# Recognition of a RelE/ParE toxin by a helical minibinder

The target was a RelE/ParE family toxin from a type II toxin-antitoxin system of Collinsella, possibly a single domain of the protein.

Target sequence: MTYRIRVVPALTERLGEITTYIRDDLGLPKSASMLYDDLEAKFAVIEEFPRAYMVDKDASRAIGEEIRGVSIRSFKLLYWIDDAEQTVLAFAILFRGEDPKALSKNTFLL

Starting binder, 83 residues: NKESKEVKEAKKLMKKILKKYEKEIKKIKKKGDKKTEINLKKAIVLFFDEMSDVLEEFPEYGNELEEFYDEQSNELFKVANEN

The predicted pose of the binder on its target:
């Protein structure tokens, strides 16, 4: 059974900022390209197997919902599963090692 | 219980990558110039690129390697965040 992935607008904007930073400020265009390739590959897995990646305990605690995370190169993508709608909501991306304490219910809601 | 040969090889590669980038980060911090922040972030991005390449080389073992991957990543951040 295949789930639909919804990407919140704030995440789309953040991904653009991240890839621009890596490409232009860090001078790593290949790294920026590989980030998108890895993201696409991970979304394909999540559509088929939304629970393939582990629960992120820190993000779950911060938000108050079961949040799962998947590594996307130097980043971690956070997503929530809506079984009733058979939808995955991808809502945040964090540089790995960042403290998820900045996450809140507002982050999850948009 | 004994890990597979492939898992042991992947872990060995990840440890080598960690040591490489710990040295790089320490050099960047010791130099301490105005490019320190940019160079640290560049080193961290490249570290994860190399770590991800290892996981891609051993795709059948991703679950077995995920915890070790996270442990190596946490060690790098300890070095990056030291004053």
């Amino acid at each position: 059974m295949t789930y639909r992935i919804r990407v919140v607008p704030a995440l789309t904007e953040r991904l653009g900022e991240i890839t621009t930073y890596i490409r232009d400020d860090l001078g790593l265009p290949k790294s920026a390209s590989m980030l998108y390739d890895d993201l696409e590959a991970k979304f394909a897995v999540i559509e088929e197997f939304p629970r393939a990646y582990m629960v992120d305990k820190d993000a779950s605690r911060a938000i108050g919902e079961e949040i799962r995370g998947v590594s996307i190169r130097s980043f971690k993508l956070l997503y929530w599963i809506d079984d009733a709608e058979q939808t995955v909501l991808a809502f945040a991306i964090l540089f790995r090692g960042e403290d998820p304490k900045a996450l809140s219910k507002n982050t999850f809601l948009l | 219980n004994k890990e597979s040969k492939e898992v042991k090889e992947a872990k060995k590669l990840m440890k080598k990558i960690l040591k490489k980038y710990e040295k790089e980060i320490k050099k960047i911090k010791k130099k301490g110039d105005k490019k320190t922040e940019i160079n640290l972030k560049k080193a961290i991005v490249l570290f994860f690129d190399e770590m991800s390449d290892v996981l891609e080389e051993f795709p059948e073992y991703g679950n077995e390697l995920e915890e070790f991957y996270d442990e190596q990543s946490n060690e790098l951040f300890k070095v990056a965040n030291e004053n």

The site on the target included a largely hydrophobic patch (Y21, I22, L26, L28), neighbouring helical residues (S31, M34, D38), a loop (A52 to M54), and two arginine-bearing stretches (S71 to S74, F95 to G97). The binder faced it with helices 2 and 3. All structures and binding outcomes here were computed, not measured. Each trial made replacements in the best design so far and was compared with it.

## Helix 2 beside the target's helices

In trial 1, following D49S, predicted binding was greatly reduced. The binder's D49 had formed a salt bridge with target R73, hydrogen-bonded to S31 and packed against M34. The shorter, neutral serine only grazed S31 and R73, and the binder's S52 and E66 also lost contacts. The carboxylate seemed to tie this region together, and D49 was retained.

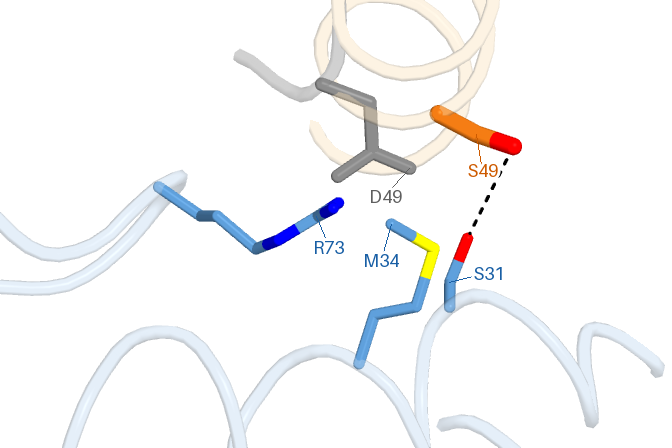
D49S beside target S31, M34 and R73, with the old side chain gray, the new one orange and target residues blue. Dashes in these pictures mark polar contacts in a single prediction; some don't hold up in repeat predictions, and the text doesn't count them.

In trial 2, in the presence of K41Q, predicted binding appeared enhanced. Lysine had simply rested against target L26, whereas glutamine also packed against Y21 and hydrogen-bonded to it. On helix 3, the binder's N63 gained contacts with target M54 and the backbone of A52. A neutral amide probably suited the edge of the hydrophobic patch better than a charge, and K41Q was carried forward.

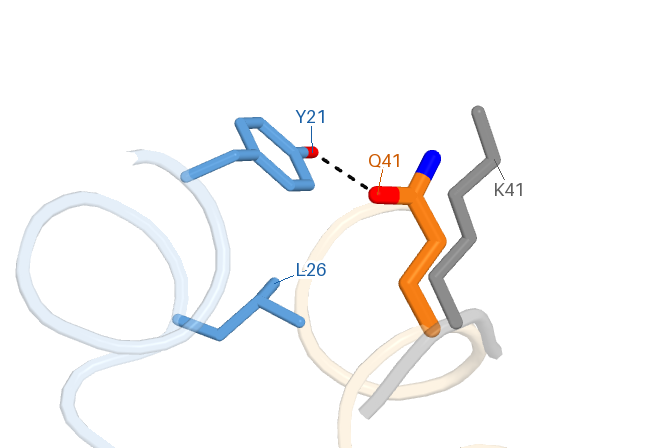
K41Q with target Y21 and L26.

## Polar contacts around target S71 and R73

In trial 3, where E66N was made, the binder's predicted affinity fell sharply. On helix 3, E66 had hydrogen-bonded to target S71 and formed a salt bridge with R96. Asparagine held no steady contact, and the binder's D49, N63 and F77 each lost an interaction. Loss of the charge was a likely cause, and the glutamate stayed.

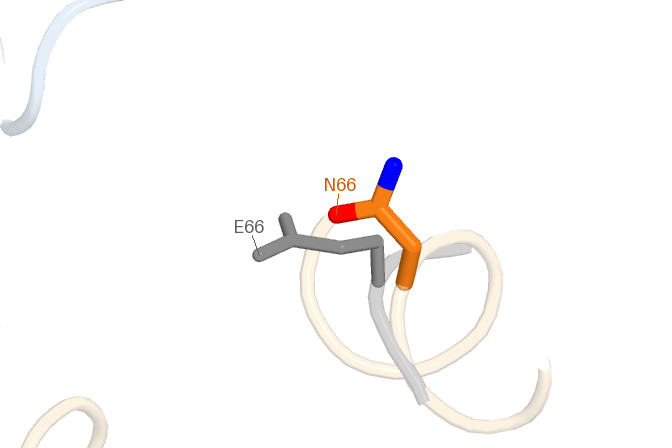
E66N, with the old binder laid onto the new pose and no target residue near enough to draw.

In trial 4, following D49T, modelled binding was much weaker. Threonine kept the hydrogen bond to target S31 but gave up M34 and R73, while the binder's N63 left M54. A hydroxyl could evidently serve S31 without replacing an acid's pairing with arginine. The replacement was discarded.

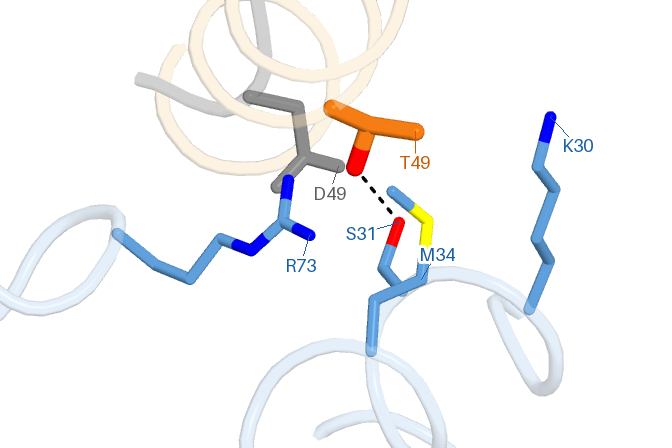
D49T with target K30, S31, M34 and R73.

## Nonpolar packing around target R96 and L28

In trial 5, in the presence of Y69L, predicted binding appeared stronger. Tyrosine had packed against target R96 and hydrogen-bonded to the backbone of R73. Leucine kept only the packing, and the binder's N63 lost its bond to target A52. These losses did not explain the gain, although a compact aliphatic group may have fitted better along the arginine. Y69L was adopted.

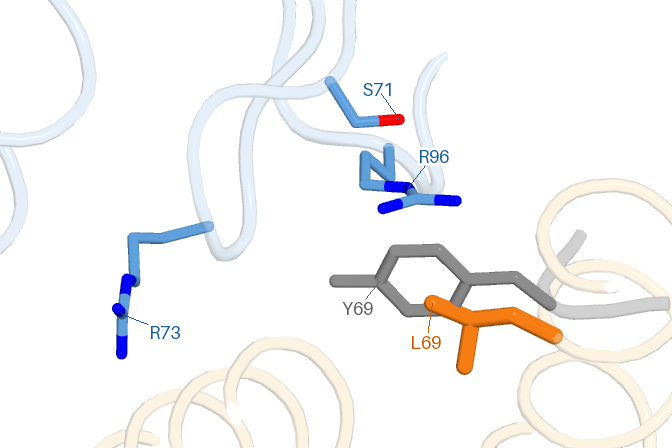
Y69L with target S71, R73 and R96.

In trial 6, where K42M+E66Q+F77H was made, predicted affinity dropped steeply, and the complex could not be modelled with confidence. Previously, the binder's K42 had lain against target L26 and L28, E66 had engaged S71 and R96, and F77 had covered F95 and G97. Losing the acid at 66 echoed trial 3, but the effect could not be assigned to any one replacement. None was kept.

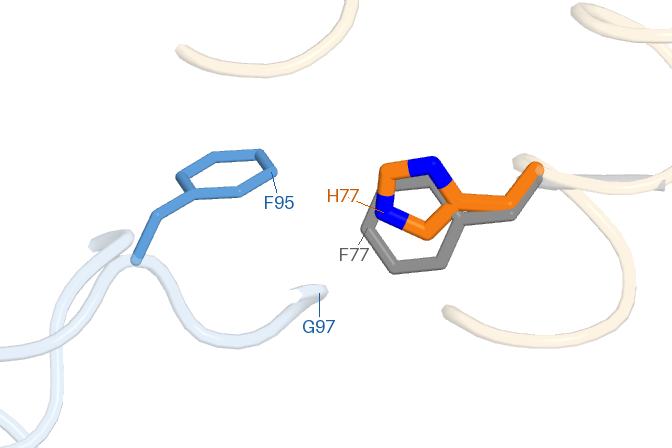
F77H with target F95 and G97, the variant laid onto the earlier design's pose.

In trial 7, following F48Y, predicted binding was essentially unaltered. Both rings packed against target R73, S74 and R96, and the added hydroxyl made no new bond. The shared six-membered ring presumably did the work. Phenylalanine remained.

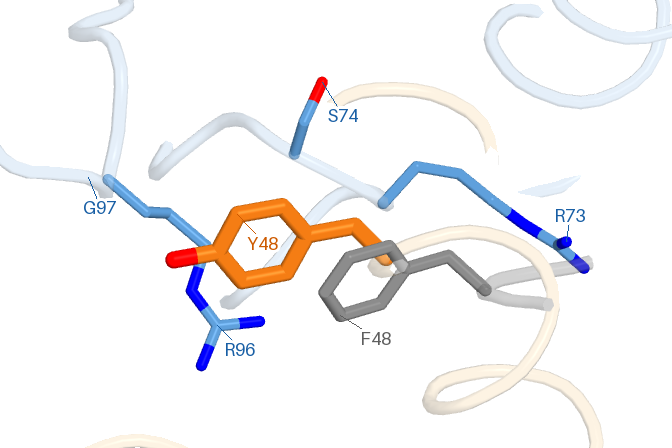
F48Y with target R73, S74, R96 and G97.

In trial 8, in the presence of K42Q+V45I+E66D, modelled binding appeared enhanced. Q42 preserved the packing on target L26 and L28 and added a hydrogen bond to the L26 backbone. I45, larger than valine, reached I22 as well as L28. D66 maintained the bonds to S71 and R96, and the binder's F48 gained contact with target F95. Fuller coverage of the hydrophobic patch plausibly helped, though no replacement could be credited alone. All three were carried forward.

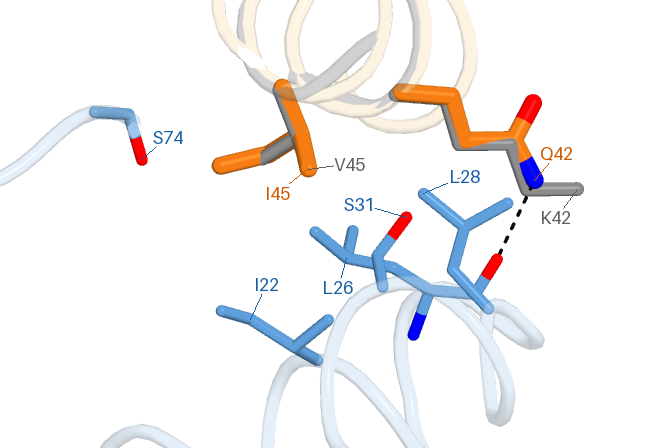
V45I and K42Q with target I22, L26, L28, S31 and S74.

## Positions on helices 1 and 3

In trial 9, where I17V was made, predicted affinity was roughly preserved. Neither residue at this helix 1 position touched the target steadily. The binder's D66 picked up a backbone hydrogen bond with target R96, to no evident benefit, and I17 stayed.

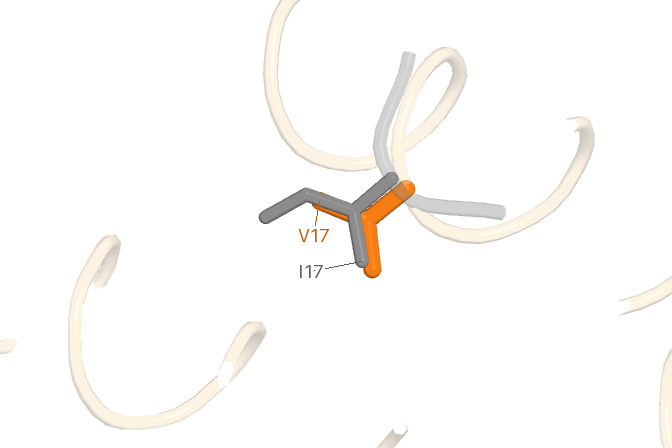
I17V, with no target residue near enough to draw.

In trial 10, following S73A in the binder's helix 3, computed binding was about the same. Alanine generally favors helices more than serine does, but neither had a lasting partner on the target. The serine was left in place.

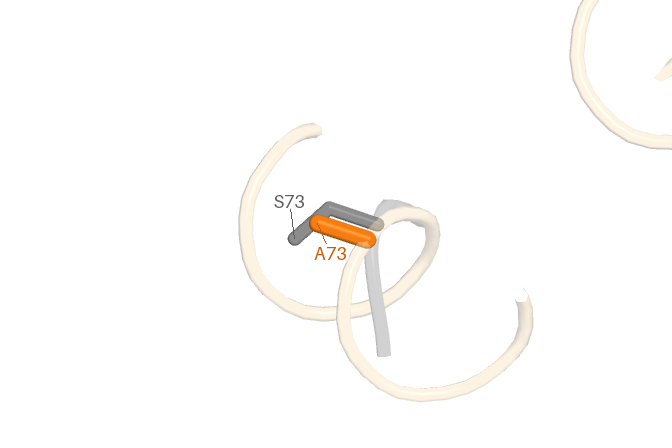
S73A in the binder, with no target residue within drawing distance.

## Side chains facing target L26 and R96

In trial 11, in the presence of Q42V, predicted binding appeared largely unaffected. Valine packed on target L26 and L28 but could not hydrogen-bond to the L26 backbone, and the binder's F48 lost target F95. Both interactions therefore seemed dispensable, at least with valine here. Q42 was retained.

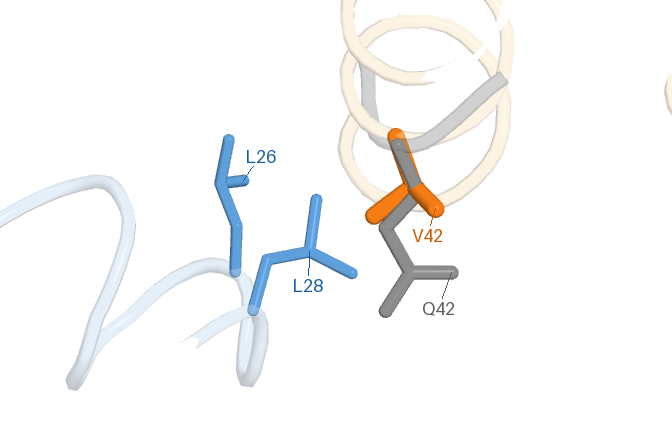
Q42V with target L26 and L28.

In trial 12, where D70T was made, predicted affinity held about level. The salt bridge to target R96 became a hydrogen bond, and the binder's F48 again lost target F95. A neutral partner may have sufficed because the binder's D66 still supplied a charge to that arginine. The design kept D70.

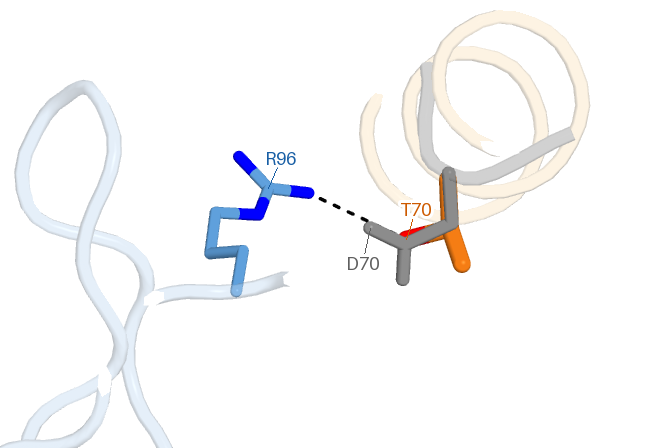
D70T with target R96.

In trial 13, following D66M, predicted binding was reduced. Methionine packed against target S71 but made neither the hydrogen bond to it nor the salt bridge to R96. The binder's F48 and L69 also lost contact with target F95 and R96, respectively. Together with trial 3, this suggested that position 66 needed an acid, so D66 stayed.

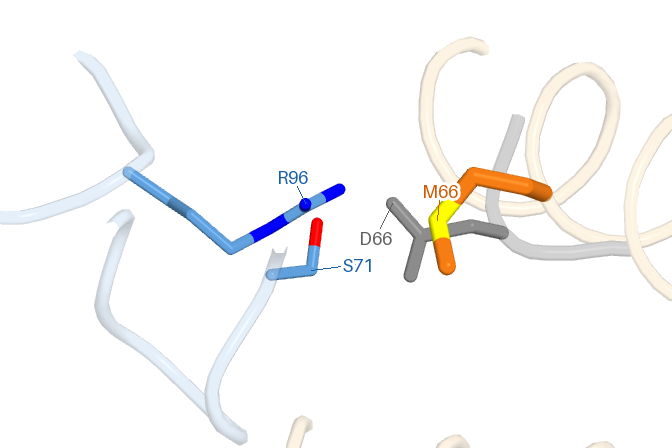
D66M with target S71 and R96.

## Helix 2 along target R73

In trial 14, in the presence of F48W, modelled binding appeared diminished. Phenylalanine had touched target R73, S74, F95 and R96. Tryptophan kept only S74 and R96, and the binder's L69 came away from R96. The fused rings were probably too bulky for a space that had accepted tyrosine, and the replacement was dropped.

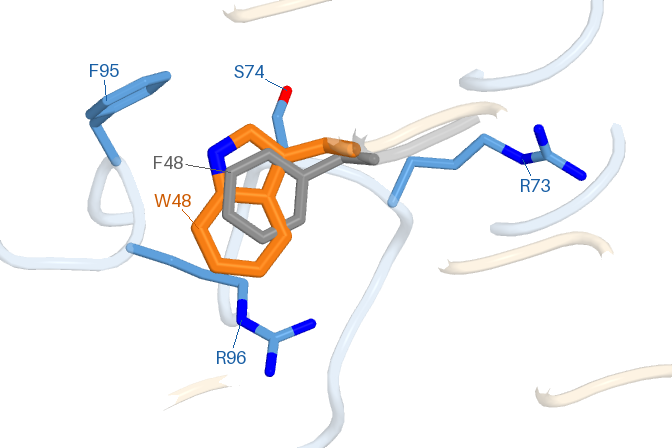
F48W with target R73, S74, F95 and R96.

In trial 15, where I38W+F48Q+E56Y was made, predicted affinity fell a long way. The binder's I38 had packed on target L26, whereas tryptophan merely brushed Y21, D25 and L26. Q48 kept target S74 and R96 but lost R73 and F95. Y56 replaced an unfavorable approach to the target's acidic D38 with packing and a hydrogen bond, but gave up a salt bridge to R73. The binder's D66 also gained a backbone hydrogen bond with target R96. The losses apparently outweighed the gains, though individual effects could not be separated, and the set was rejected.

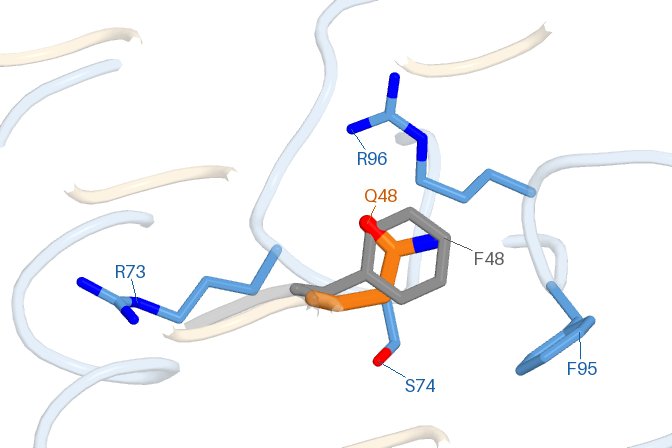
F48Q with target R73, S74, F95 and R96.

In trial 16, following D49S, now made in a different background from trial 1, predicted binding was reduced. Serine hydrogen-bonded to target R73 but lacked the salt bridge and the contacts with S31 and M34. The penalty was smaller than before, perhaps because the rest of the interface offered more support. D49 remained.

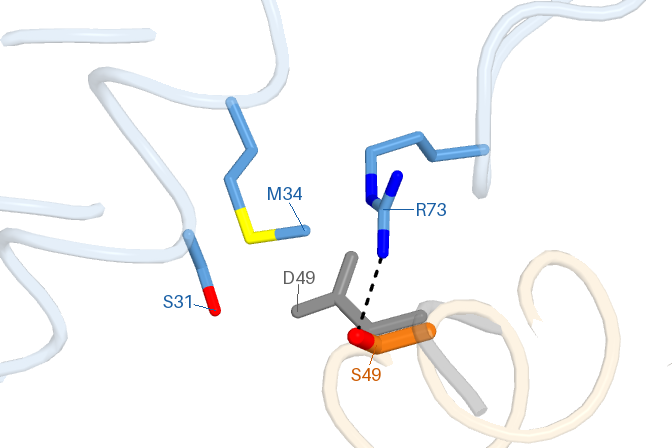
D49S with target S31, M34 and R73.

## The assembled interface

The best design overall came from trial 8 and carried K41Q+K42Q+V45I+E66D+Y69L. Its complex was modelled with confidence, and its predicted binding was far stronger than that of the starting design.

Final sequence: NKESKEVKEAKKLMKKILKKYEKEIKKIKKKGDKKTEINLQQAIILFFDEMSDVLEEFPEYGNELDEFLDEQSNELFKVANEN

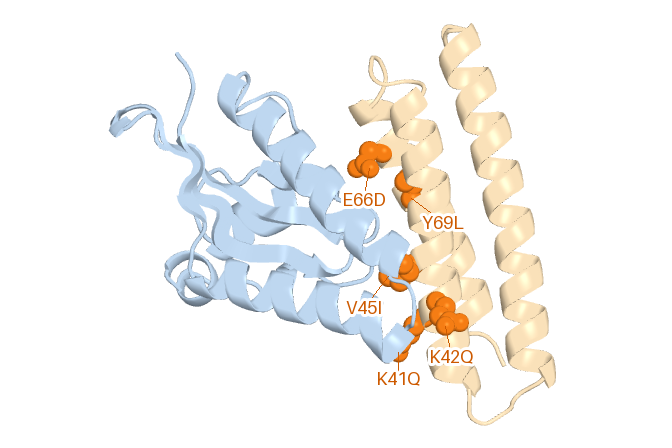
The final complex, with the target pale blue, the binder pale orange and side chains that differ from the start shown as orange spheres.

## What the target asked of a binder

The predictions most clearly favored acids at two binder positions: aspartate at 49, facing target R73 and S31, and aspartate or glutamate at 66, facing S71 and R96. Every variant that neutralized either fared worse. Position 70, by contrast, tolerated threonine.

Around those arginines, the models favored phenylalanine or tyrosine at binder position 48, and leucine over tyrosine at 69. At the hydrophobic patch, they favored glutamine at 41 beside target Y21, and accepted glutamine or valine at 42. Isoleucine at 45 reached target I22, although it was tested only with other replacements. The binder's I38, I44, L46 and F77 supplied further packing, and D53 and E56 paired with target R73, but none was varied alone.

The predictions argued against tryptophan at 48 and offered nothing for the conservative changes at binder positions 17 and 73, which lacked target contacts. Above all, they argued against trading the charge at 49 or 66 for a neutral hydrogen bond or for packing alone.